Substitutions in a nanobody designed against TusB

The target was the sulfurtransferase complex subunit TusB from Acinetobacter.

Target sequence: MSTLFLIQSDFAATPHILNKLQSLYMQDDFIILMGEAVQFITDAFLQTLNKIYLLETDCDTLMNLDIKNIEIIQYQDFAKLCIQHTRCISLK

Starting nanobody, numbered sequentially along the chain: QVQLVESGGGLVQAGDSLRLSCAASGRTISVYDMGWFRQALGKEREFVAVIKGVTDRTYYTDSVKGRFTISRDNAKNTVYLQMNSLKPEDTAVYYCARERRGTVVYYDSEEGYNYWGQGTQVTVSS

Every structure and every effect on binding described here was predicted by computation, and none was measured.

The first trial, D33R/G53N, was predicted to bind much more weakly than the starting design. In the binder's CDR1, D33 had formed a salt bridge with target K51, while the backbone of G53 in CDR2 had hydrogen-bonded to target K80. The variant could not be placed reliably on the target. Arginine may have been repelled by K51, or asparagine may have fitted poorly where glycine had been. The starting sequence remained the working design.

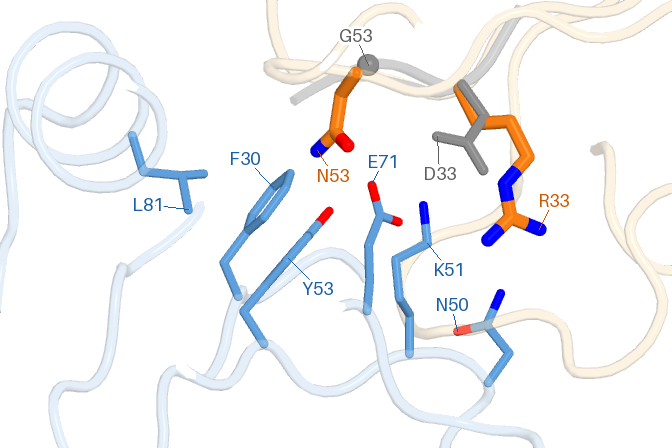
G53N and D33R laid onto the earlier pose near target K51, Y53 and E71, with old side chains gray, new ones orange and target residues blue. In every panel, a dashed line is a polar contact in that particular model; the text follows the consensus of the predictions, so the two can differ.

R27K/T55R was inferior by the score and was set aside. Binder R27 in CDR1 had only grazed target M1, whereas T55 in CDR2 had packed against and hydrogen-bonded to target E71. Although arginine could in principle pair with that glutamate, no dependable pose emerged, perhaps because the site suited a compact side chain.

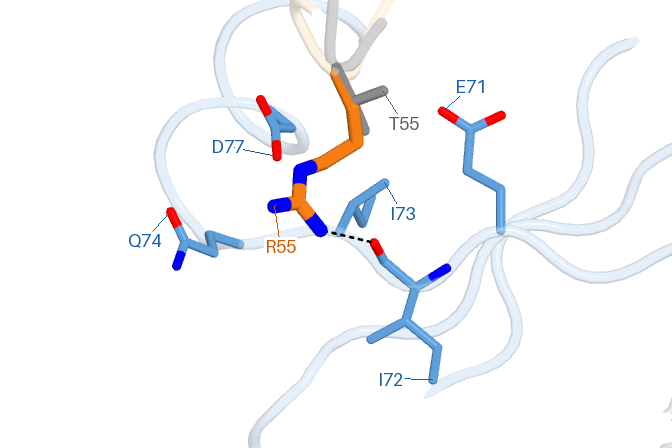
T55R with target E71, I73 and D77.

With T55I/R100H, predicted binding was essentially unchanged, and the working design stood. Isoleucine kept the packing on target E71 without threonine's hydrogen bond, and H100 in CDR3 preserved the backbone hydrogen bond to target N50. Neighbouring binder residues G102 and T103 lost their bonds to N50, so those bonds did not appear indispensable.

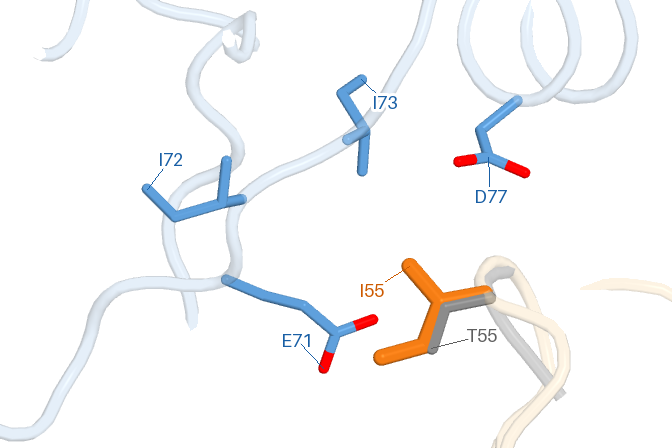
T55I beside target E71, I72 and I73.

V31E/E99W made predicted binding much weaker and was discarded. V31 in CDR1 had rested against target F30, K80, L81 and Q84, and E99 in CDR3 had formed a salt bridge with target K51. The modelled complex became too uncertain to interpret. A carboxylate beside F30 and L81 would probably be costly to bury, although the bulky tryptophan could also have been responsible.

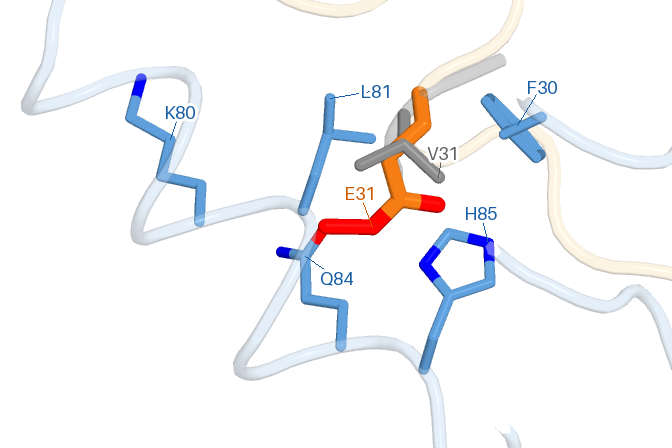
V31E among target F30, K80, L81 and Q84.

The S30T/V104R variant was predicted to bind more tightly and became the working design. T30 in CDR1 packed on target Q84 as serine had. In CDR3, R104 retained valine's packing on target T48 and added a hydrogen bond to the backbone of target Q47, while binder G53 lost its bond to target K80. Arginine's reach may have helped, but its contribution could not be separated from threonine's.

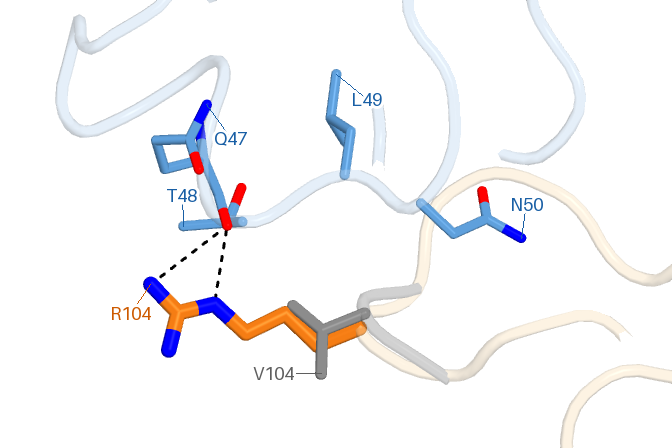
V104R near target Q47 and T48.

Predicted binding was weaker for V54L/G102R, which was not kept. V54 in CDR2 had packed on target Y53, D77 and L81; leucine exchanged the D77 contact for I73 and K80. In CDR3, G102 had hydrogen-bonded to target N50 through its backbone, but arginine merely brushed the surrounding residues. Binder T103 also lost its backbone bond to N50, while R101 gained one, suggesting an unfavourable shift of the loop.

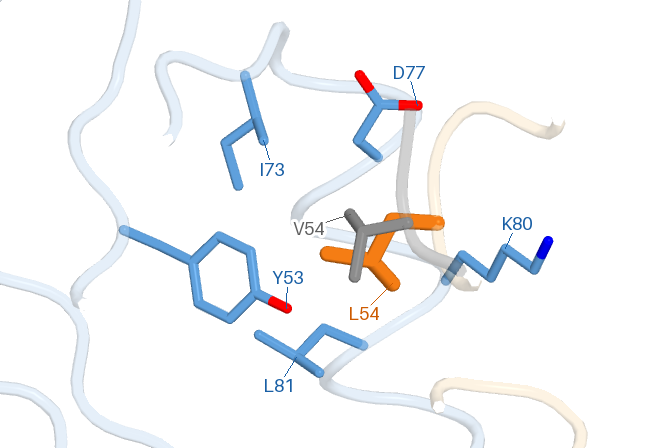
V54L against target Y53, I73, D77, K80 and L81.

D33N/V54I proved far inferior by the score and was dropped. No reliable pose was obtained. Isoleucine only slightly enlarged the hydrophobic side chain facing target Y53 and L81, whereas asparagine removed the charge that had paired with target K51. Both replacements of binder D33 had now accompanied a large decline, suggesting that this acid mattered, though neither was tested alone.

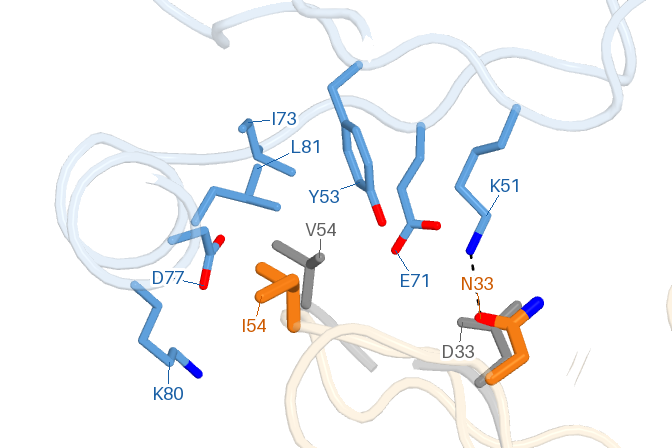
V54I and D33N with target K51, Y53, E71 and L81.

R101M/R104I left predicted binding about the same and was not adopted. R101 in CDR3 had lain across target D28, F30, K51 and Y53, hydrogen-bonding to Y53 but bringing its charge close to K51. Methionine kept the packing on the first three and lost both the Y53 contacts and the repulsion, changes that may have offset each other. Binder I104 still packed on target T48 and replaced the bond to Q47 with a backbone bond to T48. Neither arginine seemed essential.

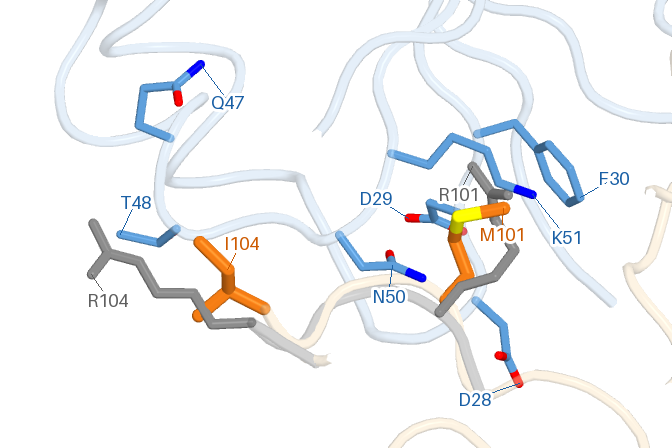
R101M and R104I along target D28, F30, T48 and K51.

The K52N/G53E variant was predicted to bind more weakly, leaving the working design in place. K52 in CDR2 had formed a salt bridge with target E71 despite lying near the like charge of target K51; asparagine scarcely contacted either. Binder E53 made a backbone hydrogen bond to target K80 and binder R57 picked up a salt bridge with E71, but these apparently did not compensate for the lost pairing, the lost glycine, or both.

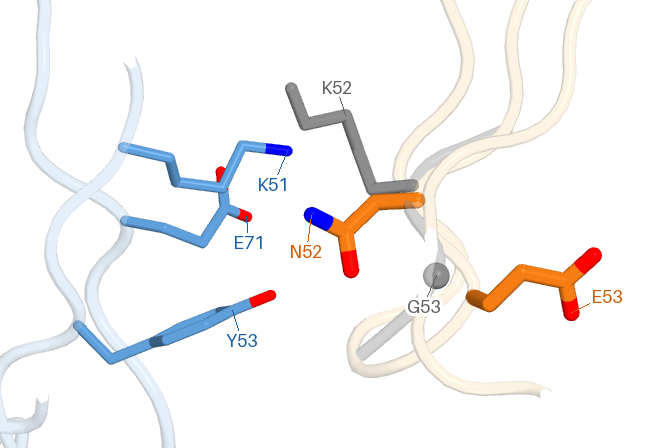
K52N and G53E near target K51, Y53 and E71.

V31G/V54I also gave weaker predicted binding and was rejected. Binder I54 reproduced valine's contacts with target Y53, D77 and L81, including the backbone bond to K80. Glycine at binder position 31, however, gave up the packing on target F30, K80, L81 and Q84. Leaving that partly hydrophobic patch uncovered was the likelier cause.

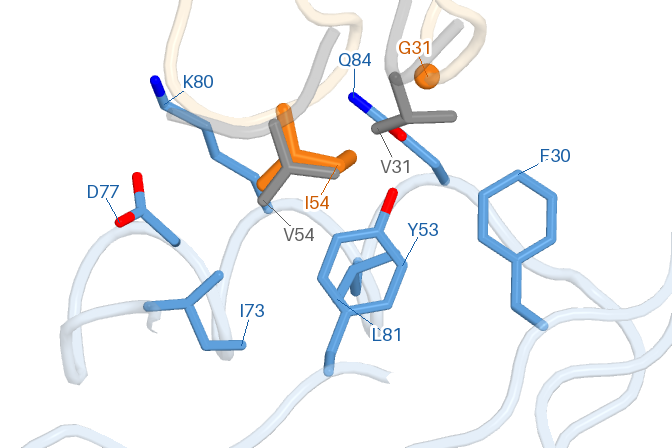
V54I and V31G facing target F30, Y53, L81 and Q84.

R27G/G102A was inferior by the score and was not carried forward. Binder position 27 lost only a marginal contact with target M1. A102 packed on target Q27, but the backbone bonds from binder positions 102 and 103 to target N50 disappeared, and R101 bonded to N50 instead. The resemblance to G102R suggested that even a methyl group altered this turn of CDR3.

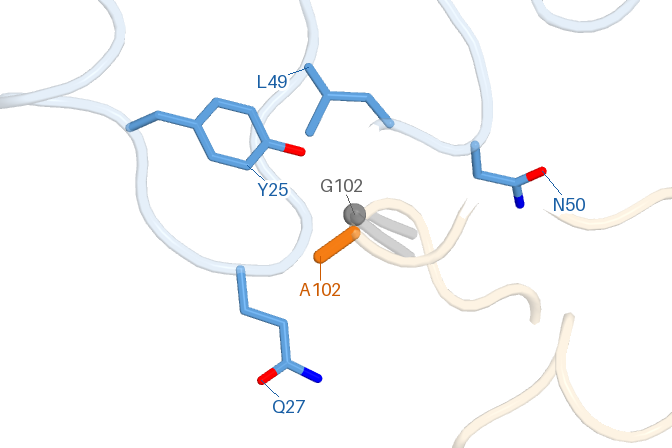
G102A beside target Y25, Q27 and N50.

For V54I/R101L, predicted binding was comparable to that of the working design, which was retained. Binder I54 again preserved valine's contacts. L101, like methionine before it, packed on target D28, F30 and K51 and bonded to D28 through its backbone. An aliphatic side chain thus appeared sufficient at 101, and the tolerance of I54 here pointed to D33N and V31G as the causes of the earlier declines.

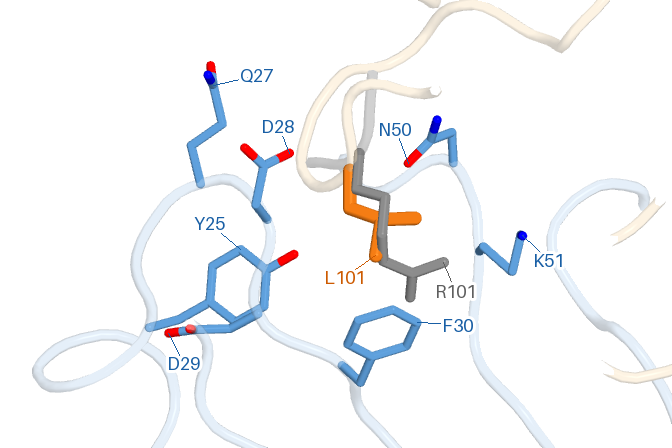
R101L against target D28, F30 and K51.

K52L/G102Y was predicted to bind more weakly and was discarded. Binder L52 had no charge to pair with target E71 and made little contact there, and binder E99 lost its salt bridge to target K51. Y102 packed on target Q27, but positions 102 and 103 again lost their bonds to N50. Both substitutions echoed earlier unfavourable changes, so either could have been responsible.

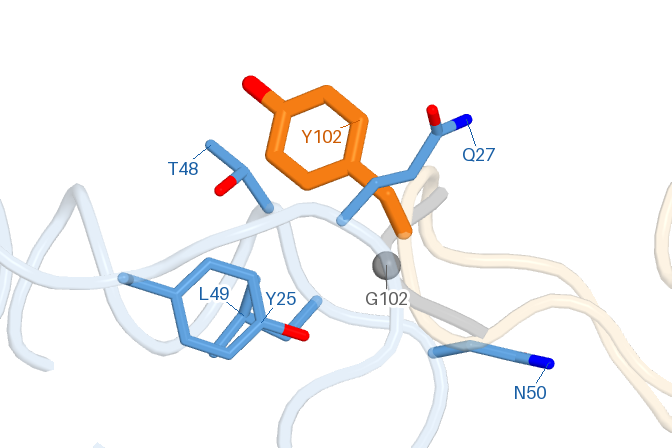
G102Y near target Y25, Q27 and N50.

Predicted binding weakened with V54I/D56K, and the working design stayed as it was. D56 in CDR2 had formed a salt bridge with target K80, and lysine put a like charge in its place. The binder also lost the salt bridge from K52 to target E71 and the hydrogen bond from R101 to target Y53. Since I54 kept its packing and had been tolerated before, the charge reversal was the more probable cause.

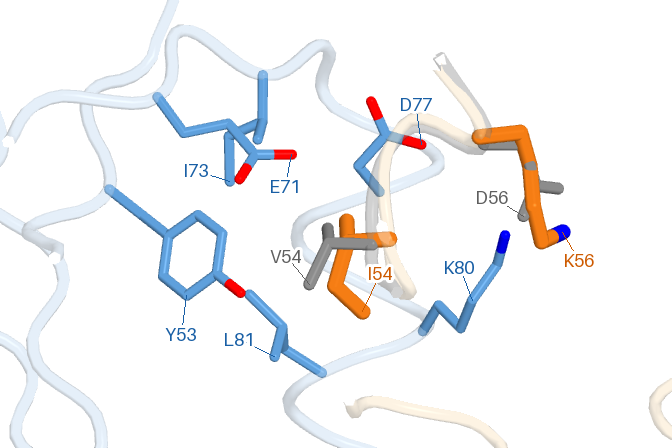
V54I and D56K with target Y53, D77, K80 and L81.

V105F/Y106F was superior by the score and became the new working design. In CDR3, F105 kept valine's backbone hydrogen bond to target N50, and F106 packed on target N50, K68 and N69 just as tyrosine had. Binder R104 lost its packing on target T48. These contacts did not explain the gain, although they suggested that the tyrosine hydroxyl was dispensable.

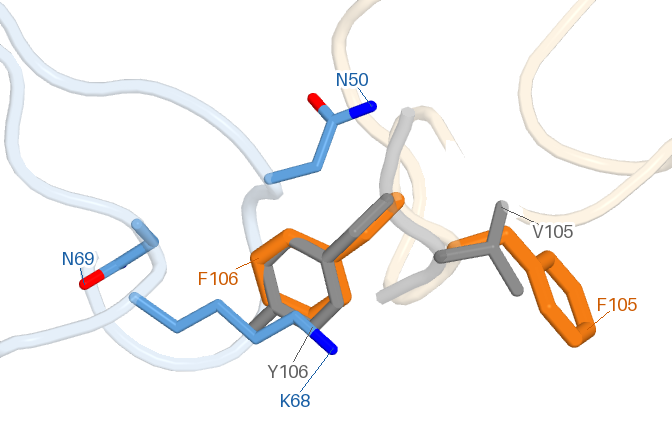
Y106F and V105F beside target N50, K68 and N69.

The Y32R/K52E variant was predicted to bind much more tightly and replaced the working design. In CDR1, Y32 had only packed on target F30; arginine kept that contact and added a salt bridge with target D28 and a hydrogen bond to target S2. Binder K52, which by then no longer paired with target E71, had faced the like charge of target K51. Glutamate turned that repulsion into a salt bridge and packed on E71, despite their shared charge. Binder E99 lost its own bridge to K51, while T55 gained a backbone bond to E71. Better charge matching at both sites plausibly explained the gain, but neither substitution was tested alone.

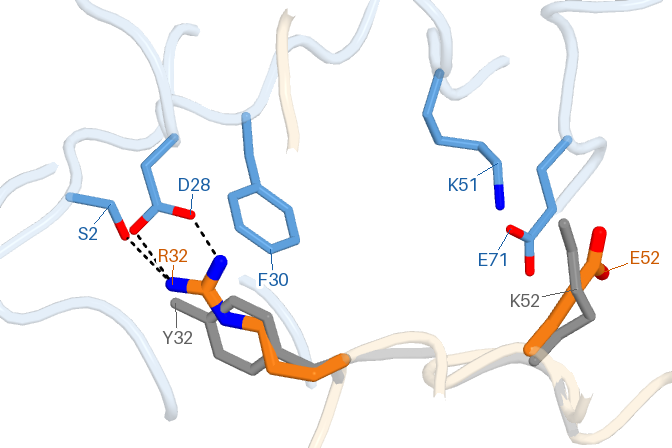
Y32R and K52E with target S2, D28, F30, K51 and E71.

R98W/D108F made predicted binding much weaker and was not kept. In CDR3, R98 had no persistent target contact by this stage and D108 only skimmed target K68; neither aromatic replacement engaged the target steadily. Binder F105 lost its bond to target N50, while R27 gained a salt bridge with target D28. Such small changes hardly accounted for the decline, and the two charged residues may instead have supported the loop's shape.

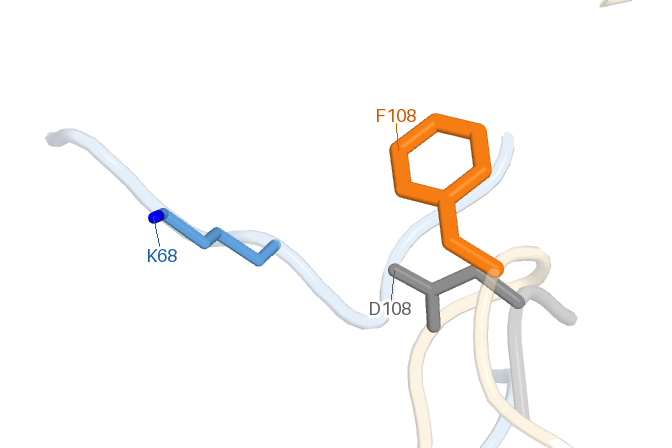
D108F and target K68.

By the score, T30P/R101Y was far inferior, and it too was rejected. Binder T30 had packed on target Q84, and R101 had spanned target D28, F30, K51 and Y53. The variant gave no trustworthy pose. Proline may have distorted CDR1, or a rigid ring may have been too broad for a site that had accepted arginine, methionine and leucine.

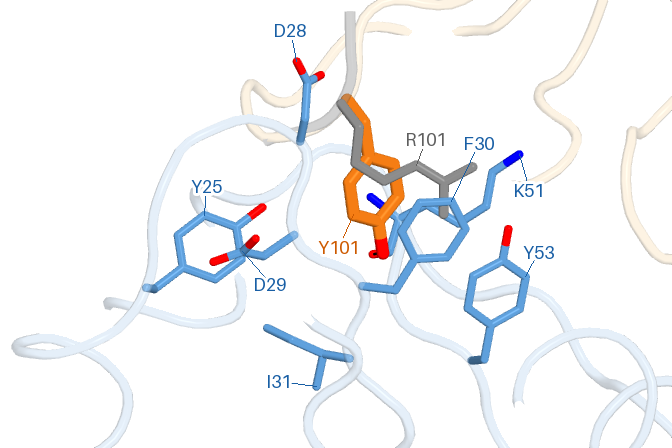
R101Y among target D28, F30, K51 and Y53.

E52D/F106D was predicted to bind more weakly than the working design. Binder D52 kept the salt bridge with target K51 and the packing on E71, although binder T55 and R100 lost backbone bonds to target E71 and N50, respectively. D106 gave up all the packing on target N50, K68 and N69 and formed no salt bridge with the lysine. Loss of the aromatic ring was therefore the likelier cause, and the variant was set aside.

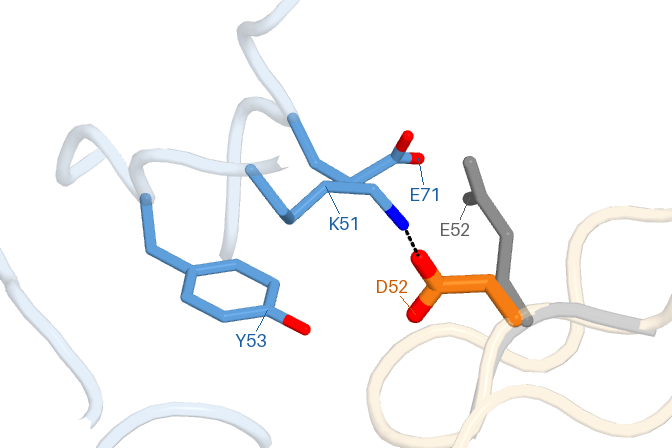
E52D near target K51, Y53 and E71.

The best design overall carried S30T/Y32R/K52E/V104R/V105F/Y106F. It was predicted to bind much more tightly than the starting nanobody, and its interface was modelled with confidence.

Final sequence: QVQLVESGGGLVQAGDSLRLSCAASGRTITVRDMGWFRQALGKEREFVAVIEGVTDRTYYTDSVKGRFTISRDNAKNTVYLQMNSLKPEDTAVYYCARERRGTRFFYDSEEGYNYWGQGTQVTVSS

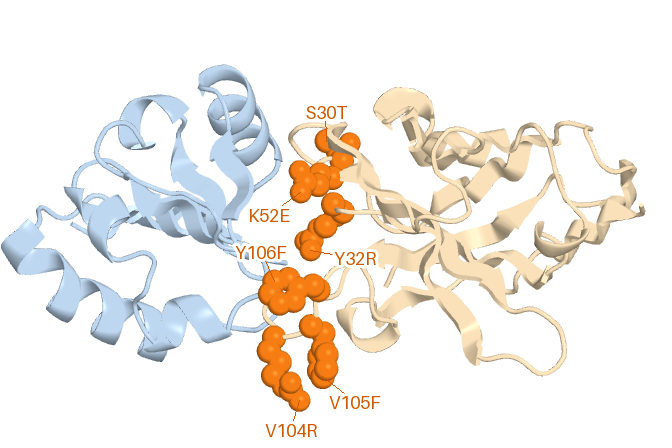
The final complex, with the target pale blue, the binder pale orange and the side chains that differ from the start shown as orange spheres.

Taken together, the predictions favoured a binder that matched the target's charges and covered its hydrophobic patch with modestly sized side chains. Acidic residues at binder positions 33 and 52 paired with target K51, and arginine at 32 reached target D28 while packing on F30. Valine at 31 and valine or isoleucine at 54 covered the surface around target F30, Y53 and L81, and a compact residue at 55 lay against E71. In CDR3, the predictions favoured arginine or an aliphatic side chain at 101, glycine at 102 within a stretch of backbone that bonded to target N50 and T48, and phenylalanines at 105 and 106, the latter packing on target N50, K68 and N69.

The predictions disfavoured removing the acid at binder position 33, placing a neutral residue at 52, or setting lysine at 56 against target K80. They also argued against glycine or glutamate at 31, arginine at 55, replacement of the glycines at 53 and 102, and aspartate at 106. Aromatic residues at 98, 99, 101 and 108 and proline at 30 occurred only in much poorer variants. Because every trial changed two positions, each of these preferences remained an inference from paired substitutions.